The target is the type III-A CRISPR-associated protein Csm2 from Haliscomenobacteraceae.

Target sequence: MAYQRQKRGQNEHIQVPDFQKTWIQEGIKGDAITFAEKLGEKLAQERFTTSQIRNFYGELKRIQLKGIASHKSAFHLLRPKLAYAAKRAEKSGGRGANRFKDEIFKAHQAVNIDENGFEDRFQNFCDLCEAILAFHKASGGKD

Starting nanobody, numbered sequentially along the chain: QVQLQESGGGLVQPGGSLRLSCAASGTDYILLRLGWYRQAPGKERELVASITLLGDTKYAESVEGRFTISRDNVKNTLYLQMNSLKPEDTAMYYCRDEVTKSWGQGTQVTVSS

The two are predicted to dock like this:
Amino acid sequence: MAYQRQKRGQNEHIQVPDFQKTWIQEGIKGDAITFAEKLGEKLAQERFTTSQIRNFYGELKRIQLKGIASHKSAFHLLRPKLAYAAKRAEKSGGRGANRFKDEIFKAHQAVNIDENGFEDRFQNFCDLCEAILAFHKASGGKD
Amino acid sequence: QVQLQESGGGLVQPGGSLRLSCAASGTDYILLRLGWYRQAPGKERELVASITLLGDTKYAESVEGRFTISRDNVKNTLYLQMNSLKPEDTAMYYCRDEVTKSWGQGTQVTVSS
């Protein structure tokens, strides 16, 4: 069961720490978990839905299960897919999709998929994304 | 940094059961991916089971159906329920935080008549 932490009210100010590319490049640490928690809470507050994040996560899990080394093109395609999804969600008034996209773009770039060591960095990227999903669900993110 | 401490090992007869625990300390945050590994004398350390924060599990073929991995996210504790134990399960069992690559000290499981 995922960790449950319910924030009260939509008026609560949530400060999301700055993304640090070292979480992807060197490894996930406790400050990355705090980032994922605050981002997940913020995304729920900004009406980003579990179906939106689940669609992204499903693509990521598919790449992970089939093997990143032979699926680098699918990894690259995550960016335009996410950008397009965020633009469409913007027309619906939800700000969470753009926030998710902006943070994921930073982490995606840090993977440096074409450089040696990409497999570990991709795993760190996956771990960060899973944490964001878990905290988004724990914060009452809607399906 | 994360400190992991296993417990629950011991001597048990074939067909018996044991429940291993792994307590995490030295951190205020929840761990993302956790695993149980084992190492028999003269063999390589091998993955036994793993579990993610979302509850996805994976098992070695040799233990599937007999062992159950679980976690308590409030206590930040990992468990391994081992049923129908066989002499081949005799090993030092280690928990691991797969993200930080931190190991526990291990707990001995011995299955013998």

All complexes here are computer models, and the binding outcomes drawn from them are predicted, not measured.

Round 1 makes L32I/D56F in the starting nanobody. Leu32 in CDR1 rests against target Ile33, Asp127 and Ala131, while Asp56 in CDR2 sits near the like charge of target Glu130. The pair is computed to be favorable and becomes the baseline. Ile32 adds target Glu130 to its contacts, Phe56 meets target Lys61 and Gln64, and the pose shifts, with binder Tyr29 leaving target Gly30. Trading charge repulsion for aromatic packing probably helps, though neither mutation is tested alone.

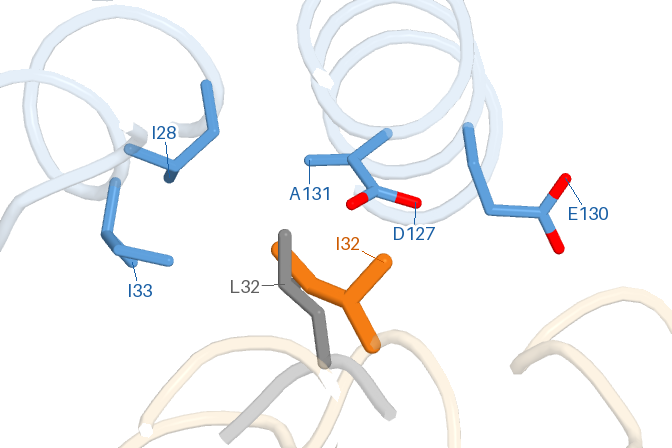
L32I beside target Ile33, Asp127, Glu130 and Ala131, with the old side chain gray, the new one orange and target residues blue. These views use one predicted model apiece and draw its polar contacts as dashes; the description keeps to bonds found in a majority of the models.

Round 2 tries I30A/R33K in CDR1. Ile30 touches target Phe135, and Arg33 lies against target Gln123 while forming a salt bridge with Asp127. The result is computed to be strongly unfavorable, and the nanobody can no longer be placed reliably. Alanine offers less nonpolar surface, and lysine keeps the charge but lacks arginine's reach and forked hydrogen-bonding group. Either loss could be responsible.

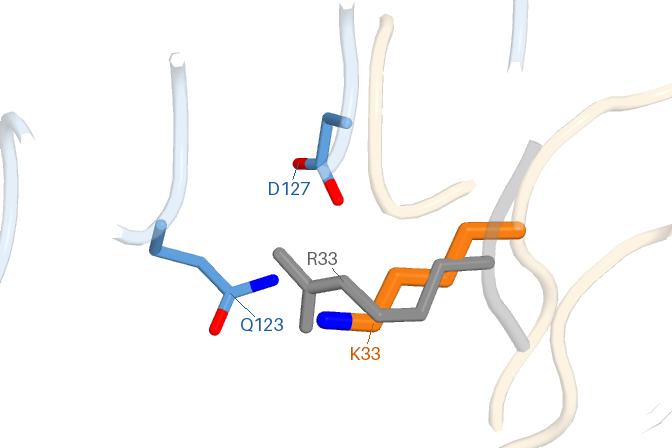
R33K with target Gln123 and Asp127.

Round 3, R33Y/T52D, replaces the same arginine along with CDR2's Thr52, which touches and hydrogen-bonds to target Glu130. This combination is computed to be highly unfavorable. No dependable pose emerges, plausibly because tyrosine cannot form the salt bridge and aspartate brings a negative charge up to the target's glutamate.

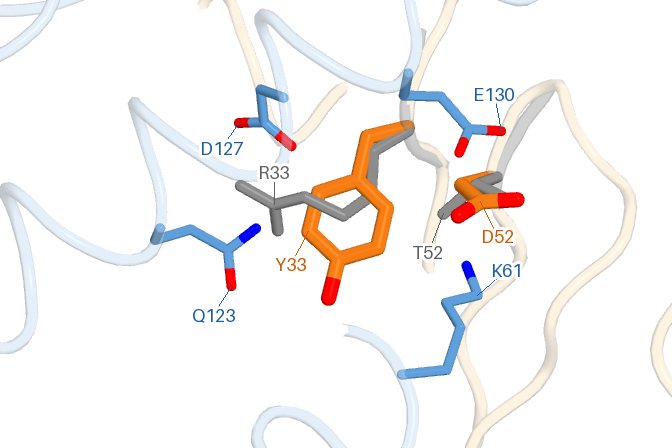
R33Y/T52D laid onto the baseline pose, with target Gln123, Asp127 and Glu130.

Round 4 tests R33H/L54T. Besides the salt-bridging Arg33, it changes Leu54 in CDR2, which contacts target Glu130, Leu133 and Ala134 and has a backbone hydrogen bond to that glutamate. The variant is computed to be strongly unfavorable, and its placement is uncertain. Histidine is short and mostly neutral, while threonine may cover the nonpolar patch less well than leucine.

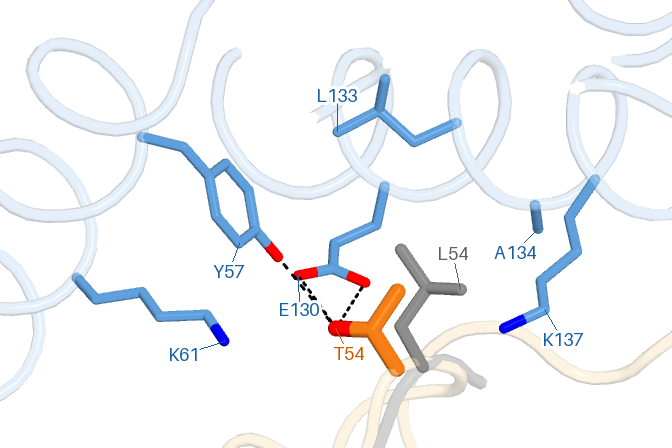
L54T among target Tyr57, Glu130, Leu133 and Ala134.

Round 5 applies I32V/R33F to CDR1, where Ile32 touches target Ile33, Asp127, Glu130 and Ala131, and Arg33 pairs with that aspartate. Computed to be markedly unfavorable, it yields no trustworthy pose. All four Arg33 replacements so far share this result, which points to the salt bridge, although each comes with a second mutation.

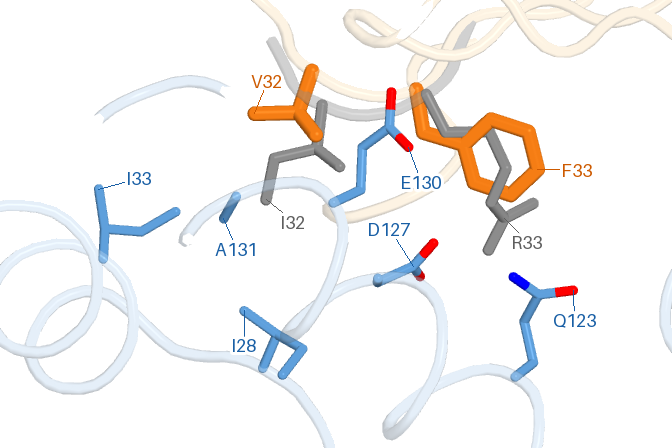
I32V/R33F laid onto the baseline pose, with target Ile33, Gln123, Asp127 and Ala131.

Round 6 makes L53P/K58W in CDR2. Leu53 touches target Ala134 and has a backbone hydrogen bond to Glu130, while Lys58 only grazes target Gln64. The change is computed to be about neutral, so the round 1 baseline stays. In a shifted pose, Pro53 contacts target Glu130 and Ala134 without the hydrogen bond, and Trp58 finds no lasting partner. Binder Val99 gains target Asp127 as binder Leu54 loses target Ala134, so gains and losses may cancel.

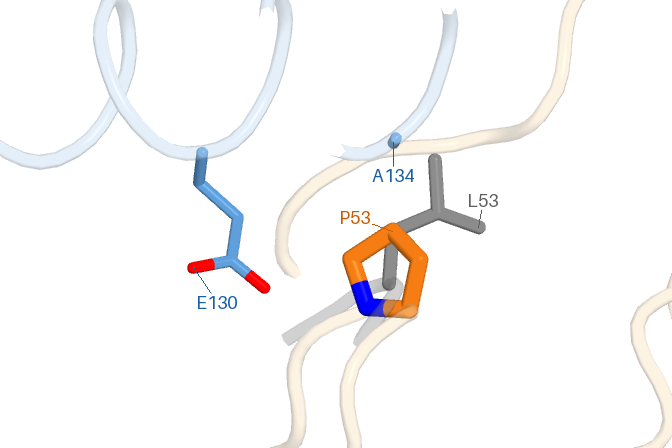
L53P with target Glu130 and Ala134.

Round 7 is the single mutation I30K, at the CDR1 residue that leans on target Phe135. It is computed to be favorable and joins the baseline. Lys30 makes no consistent contact with the target, so the contacts do not explain the gain.

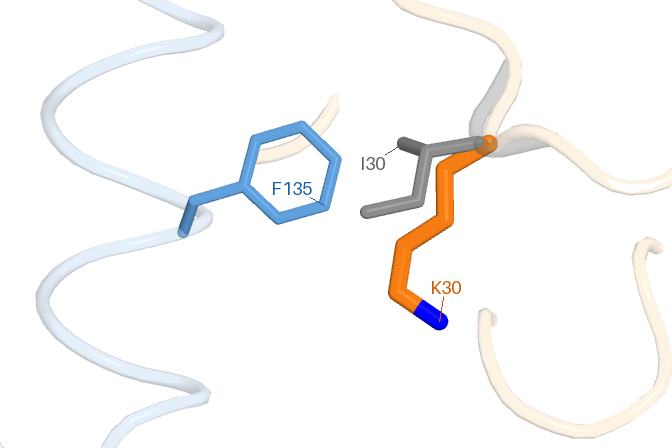
I30K next to target Phe135.

Round 8 tests T52S, removing a methyl group from the threonine that touches and hydrogen-bonds to target Glu130. The mutation is computed to be strongly unfavorable and is dropped. Ser52 keeps the hydrogen bond but loses the packing. Binder Ile32, Leu54 and Phe56 also lose target Glu130, Leu133 and Gln64, respectively, suggesting that in this baseline the methyl helps seat the surrounding residues.

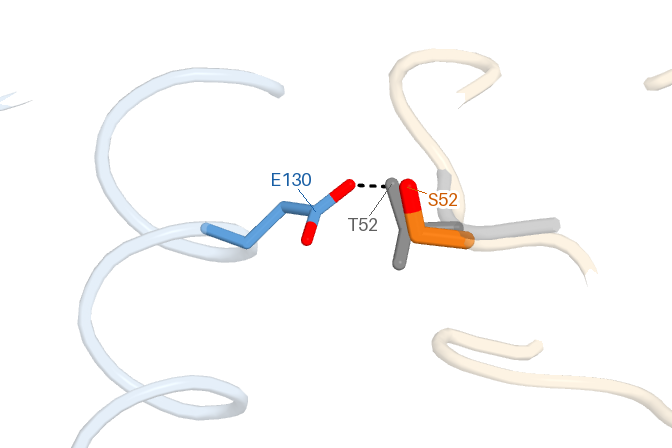
T52S with target Glu130.

Round 9 combines D28P/T52S/L54F. Asp28 in CDR1 has no regular target partner, Thr52 bonds to target Glu130, and Leu54 covers target Glu130, Leu133 and Ala134. Together the mutations are computed to be very unfavorable. Pro28 stays unengaged and Ser52 keeps its hydrogen bond, while Phe54 touches target Glu130 and Leu133 without the backbone bond. Binder Val99 gains target Asp127, but binder Ile32 loses both that residue and target Ile33. Proline may distort CDR1, though the serine could also account for the outcome.

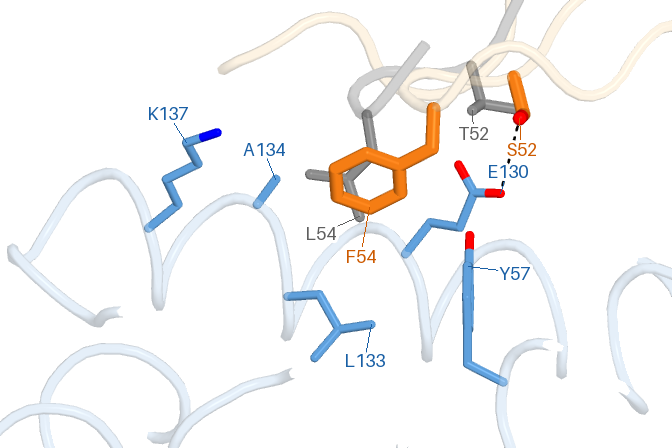
L54F/T52S with target Tyr57, Glu130, Leu133 and Ala134.

Round 10 makes K30I/T52S/L54F, again from the round 7 baseline. Lys30 lacks a stable contact, and Thr52 and Leu54 both engage target Glu130. This set is computed to be favorable and becomes the baseline. Ile30 meets target Ala134 and Phe135, and Ser52 retains its hydrogen bond. Phe54 lies against target Tyr57, Glu130 and Leu133 with the backbone bond intact. Binder Lys58 gains a salt bridge to target Asp120 and binder Val99 reaches target Lys29, while binder Ile32 and Leu53 lose target Glu130 and Ala134, respectively.

This design differs from the round 9 variant only at positions 28 and 30. The value of the CDR2 pair therefore seems to depend on CDR1, perhaps through whether Phe54 can settle against the target's tyrosine.

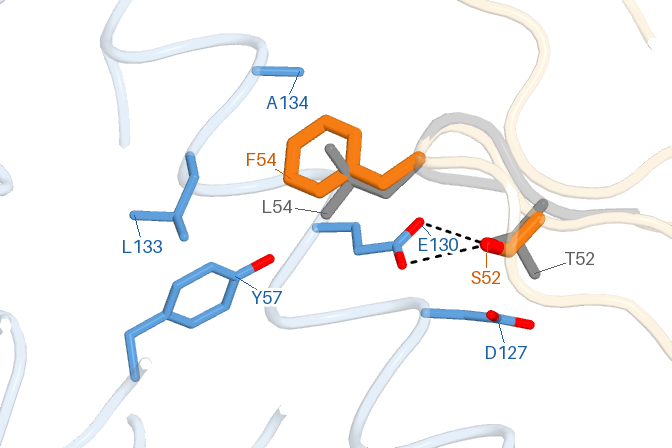
L54F/T52S with the old binder laid onto the new pose, beside target Tyr57, Glu130, Leu133 and Ala134.

Round 11 tries I32L/E98F/T100D. Ile32 contacts target Ile33, Asp127 and Ala131. In CDR3, Glu98 brushes target Ile28 and Thr100 has no persistent partner. The trio is computed to be favorable and is carried forward as the baseline. Leu32 retains only target Ala131, Phe98 lightly touches target Ile28 and Gln123, and Asp100 remains unengaged. These contacts offer no clear reason for the improvement, and no single mutation can take the credit.

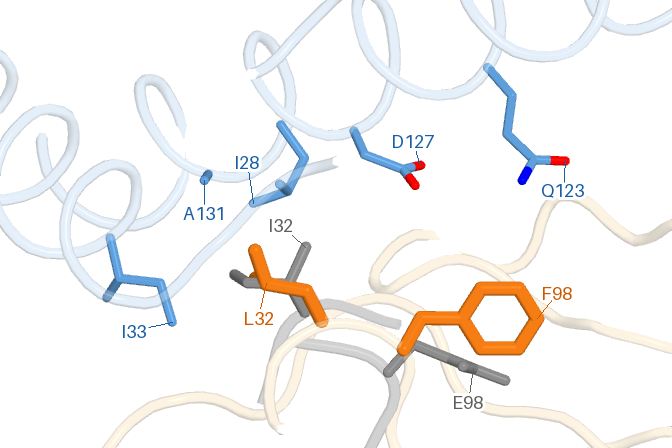
I32L/E98F with target Ile28, Ile33, Gln123, Asp127 and Ala131.

Round 12 applies R33Y/F54Y. Arg33 contacts target Gln123 and pairs with Asp127, while Phe54 rests on target Tyr57 and Glu130. The outcome is computed to be strongly unfavorable, with no reliable binding geometry. Loss of the salt bridge is again a likely cause, which leaves the effect of the added hydroxyl at position 54 unknown.

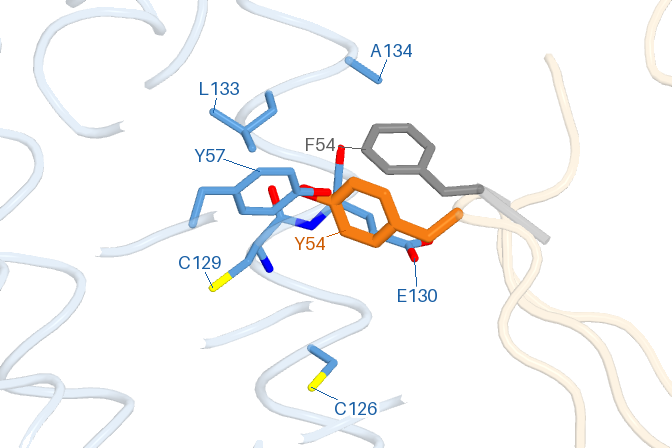
F54Y laid onto the baseline pose, with target Tyr57, Glu130, Leu133 and Ala134.

Round 13 is S52Y, at the serine whose sole contact is a hydrogen bond to target Glu130. On its own, this mutation is computed to be highly unfavorable. The model finds no convincing pose, probably because an aromatic ring cannot fit where serine or threonine holds a hydroxyl close to the backbone.

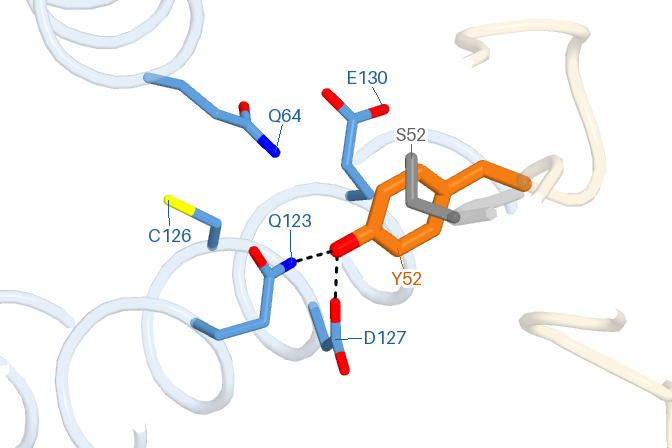
S52Y among target Gln64, Gln123, Asp127 and Glu130.

Round 14 makes L34M/F54L/F56D. Leu34 in CDR1 has no sustained target contact, Phe54 touches target Tyr57 and Glu130, and Phe56 lies across target Lys61, Gln64 and Leu65. The variant is computed to be sharply unfavorable and cannot be positioned with confidence. Removing both rings and returning an acid near target Glu130 are plausible causes, though methionine's part is not separated.

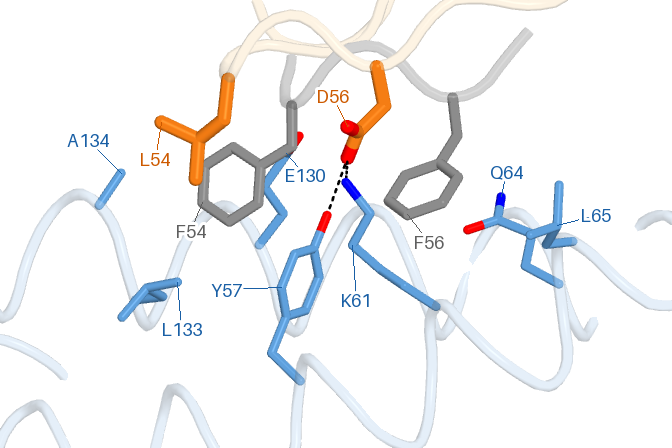
F54L/F56D with target Tyr57, Lys61, Gln64, Leu65 and Glu130.

Round 15 tests K58H/V99M. Lys58 now only skims target Asp120 and Gln123, while Val99 in CDR3 nestles against target Ile28, Lys29 and Ile33. These mutations are computed to be strongly unfavorable. His58 holds no stable contact, and Met99 keeps the two isoleucines but loses target Lys29. Binder Leu32 gains target Ile33, and binder Arg33 adds a hydrogen bond to target Gln123. Losing a positive charge near an acid, or a poorer fit of the longer methionine, may outweigh those gains.

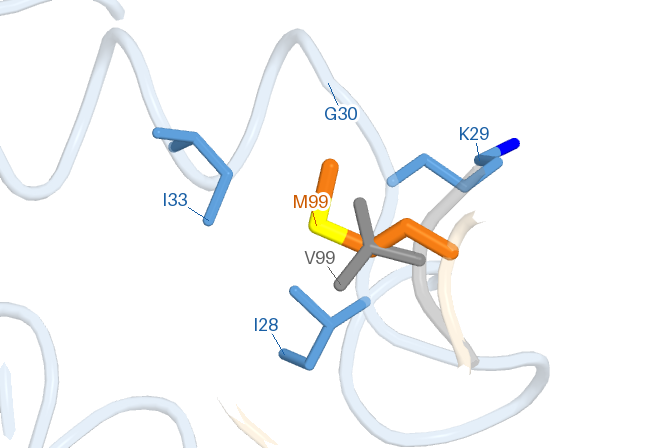
V99M with target Ile28, Lys29, Gly30 and Ile33.

Round 16 applies S52G/F54L/F56D to CDR2. Ser52 bonds to target Glu130, and the two phenylalanines cover that residue and target Tyr57, Lys61, Gln64 and Leu65. The combination is computed to be very unfavorable, leaving the baseline unchanged. Its pose is unresolved, as in round 14, which casts suspicion on the shared F54L/F56D, although glycine also removes the hydrogen-bonding hydroxyl.

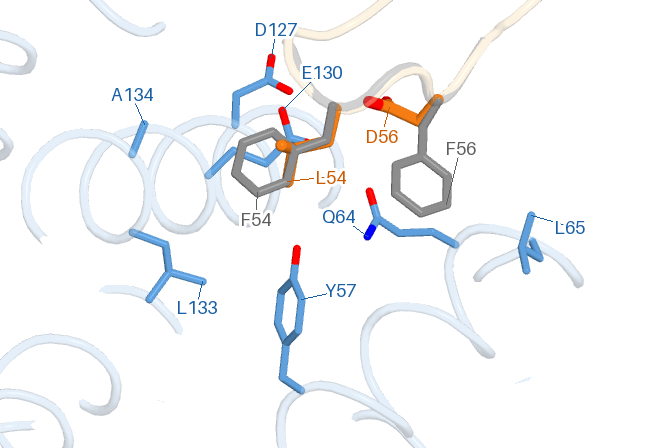
F54L/F56D laid onto the baseline pose, with target Tyr57, Gln64, Leu65 and Glu130.

The best design is the round 11 baseline, which carries T52S/L54F/D56F/E98F/T100D relative to the start. It is computed to be far more favorable than the starting nanobody, and its interface is predicted with confidence.

Final sequence: QVQLQESGGGLVQPGGSLRLSCAASGTDYILLRLGWYRQAPGKERELVASISLFGFTKYAESVEGRFTISRDNVKNTLYLQMNSLKPEDTAMYYCRDFVDKSWGQGTQVTVSS

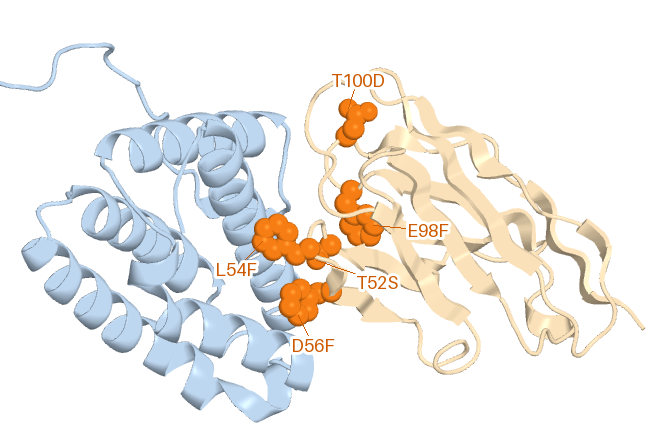
The final complex, with the target pale blue, the binder pale orange and side chains that differ from the start as orange spheres.

The predictions favor a binder that meets the target's acidic helix with polar partners and surrounds them with nonpolar packing. Binder Arg33 pairs with target Asp127, while a small hydroxyl side chain at binder position 52 and backbone bonds from 53 and 54 engage target Glu130. Threonine is preferred at 52 alongside Leu54, and serine appears in favorable designs only with Ile30 and Phe54. The favored packing places binder Phe54 on target Tyr57, binder Phe56 on target Lys61, Gln64 and Leu65, and the compact binder Val99 on target Ile28, Lys29 and Ile33. Binder positions 30 and 32 are more permissive, accepting isoleucine or lysine and leucine or isoleucine, respectively, depending on context.

The models disfavor bulk at binder position 52, along with combinations that replace Arg33, put an acid at 52 or 56, or change Lys58 and Val99 together. Most of these preferences come from grouped mutations, so each is best retested whenever neighboring residues change.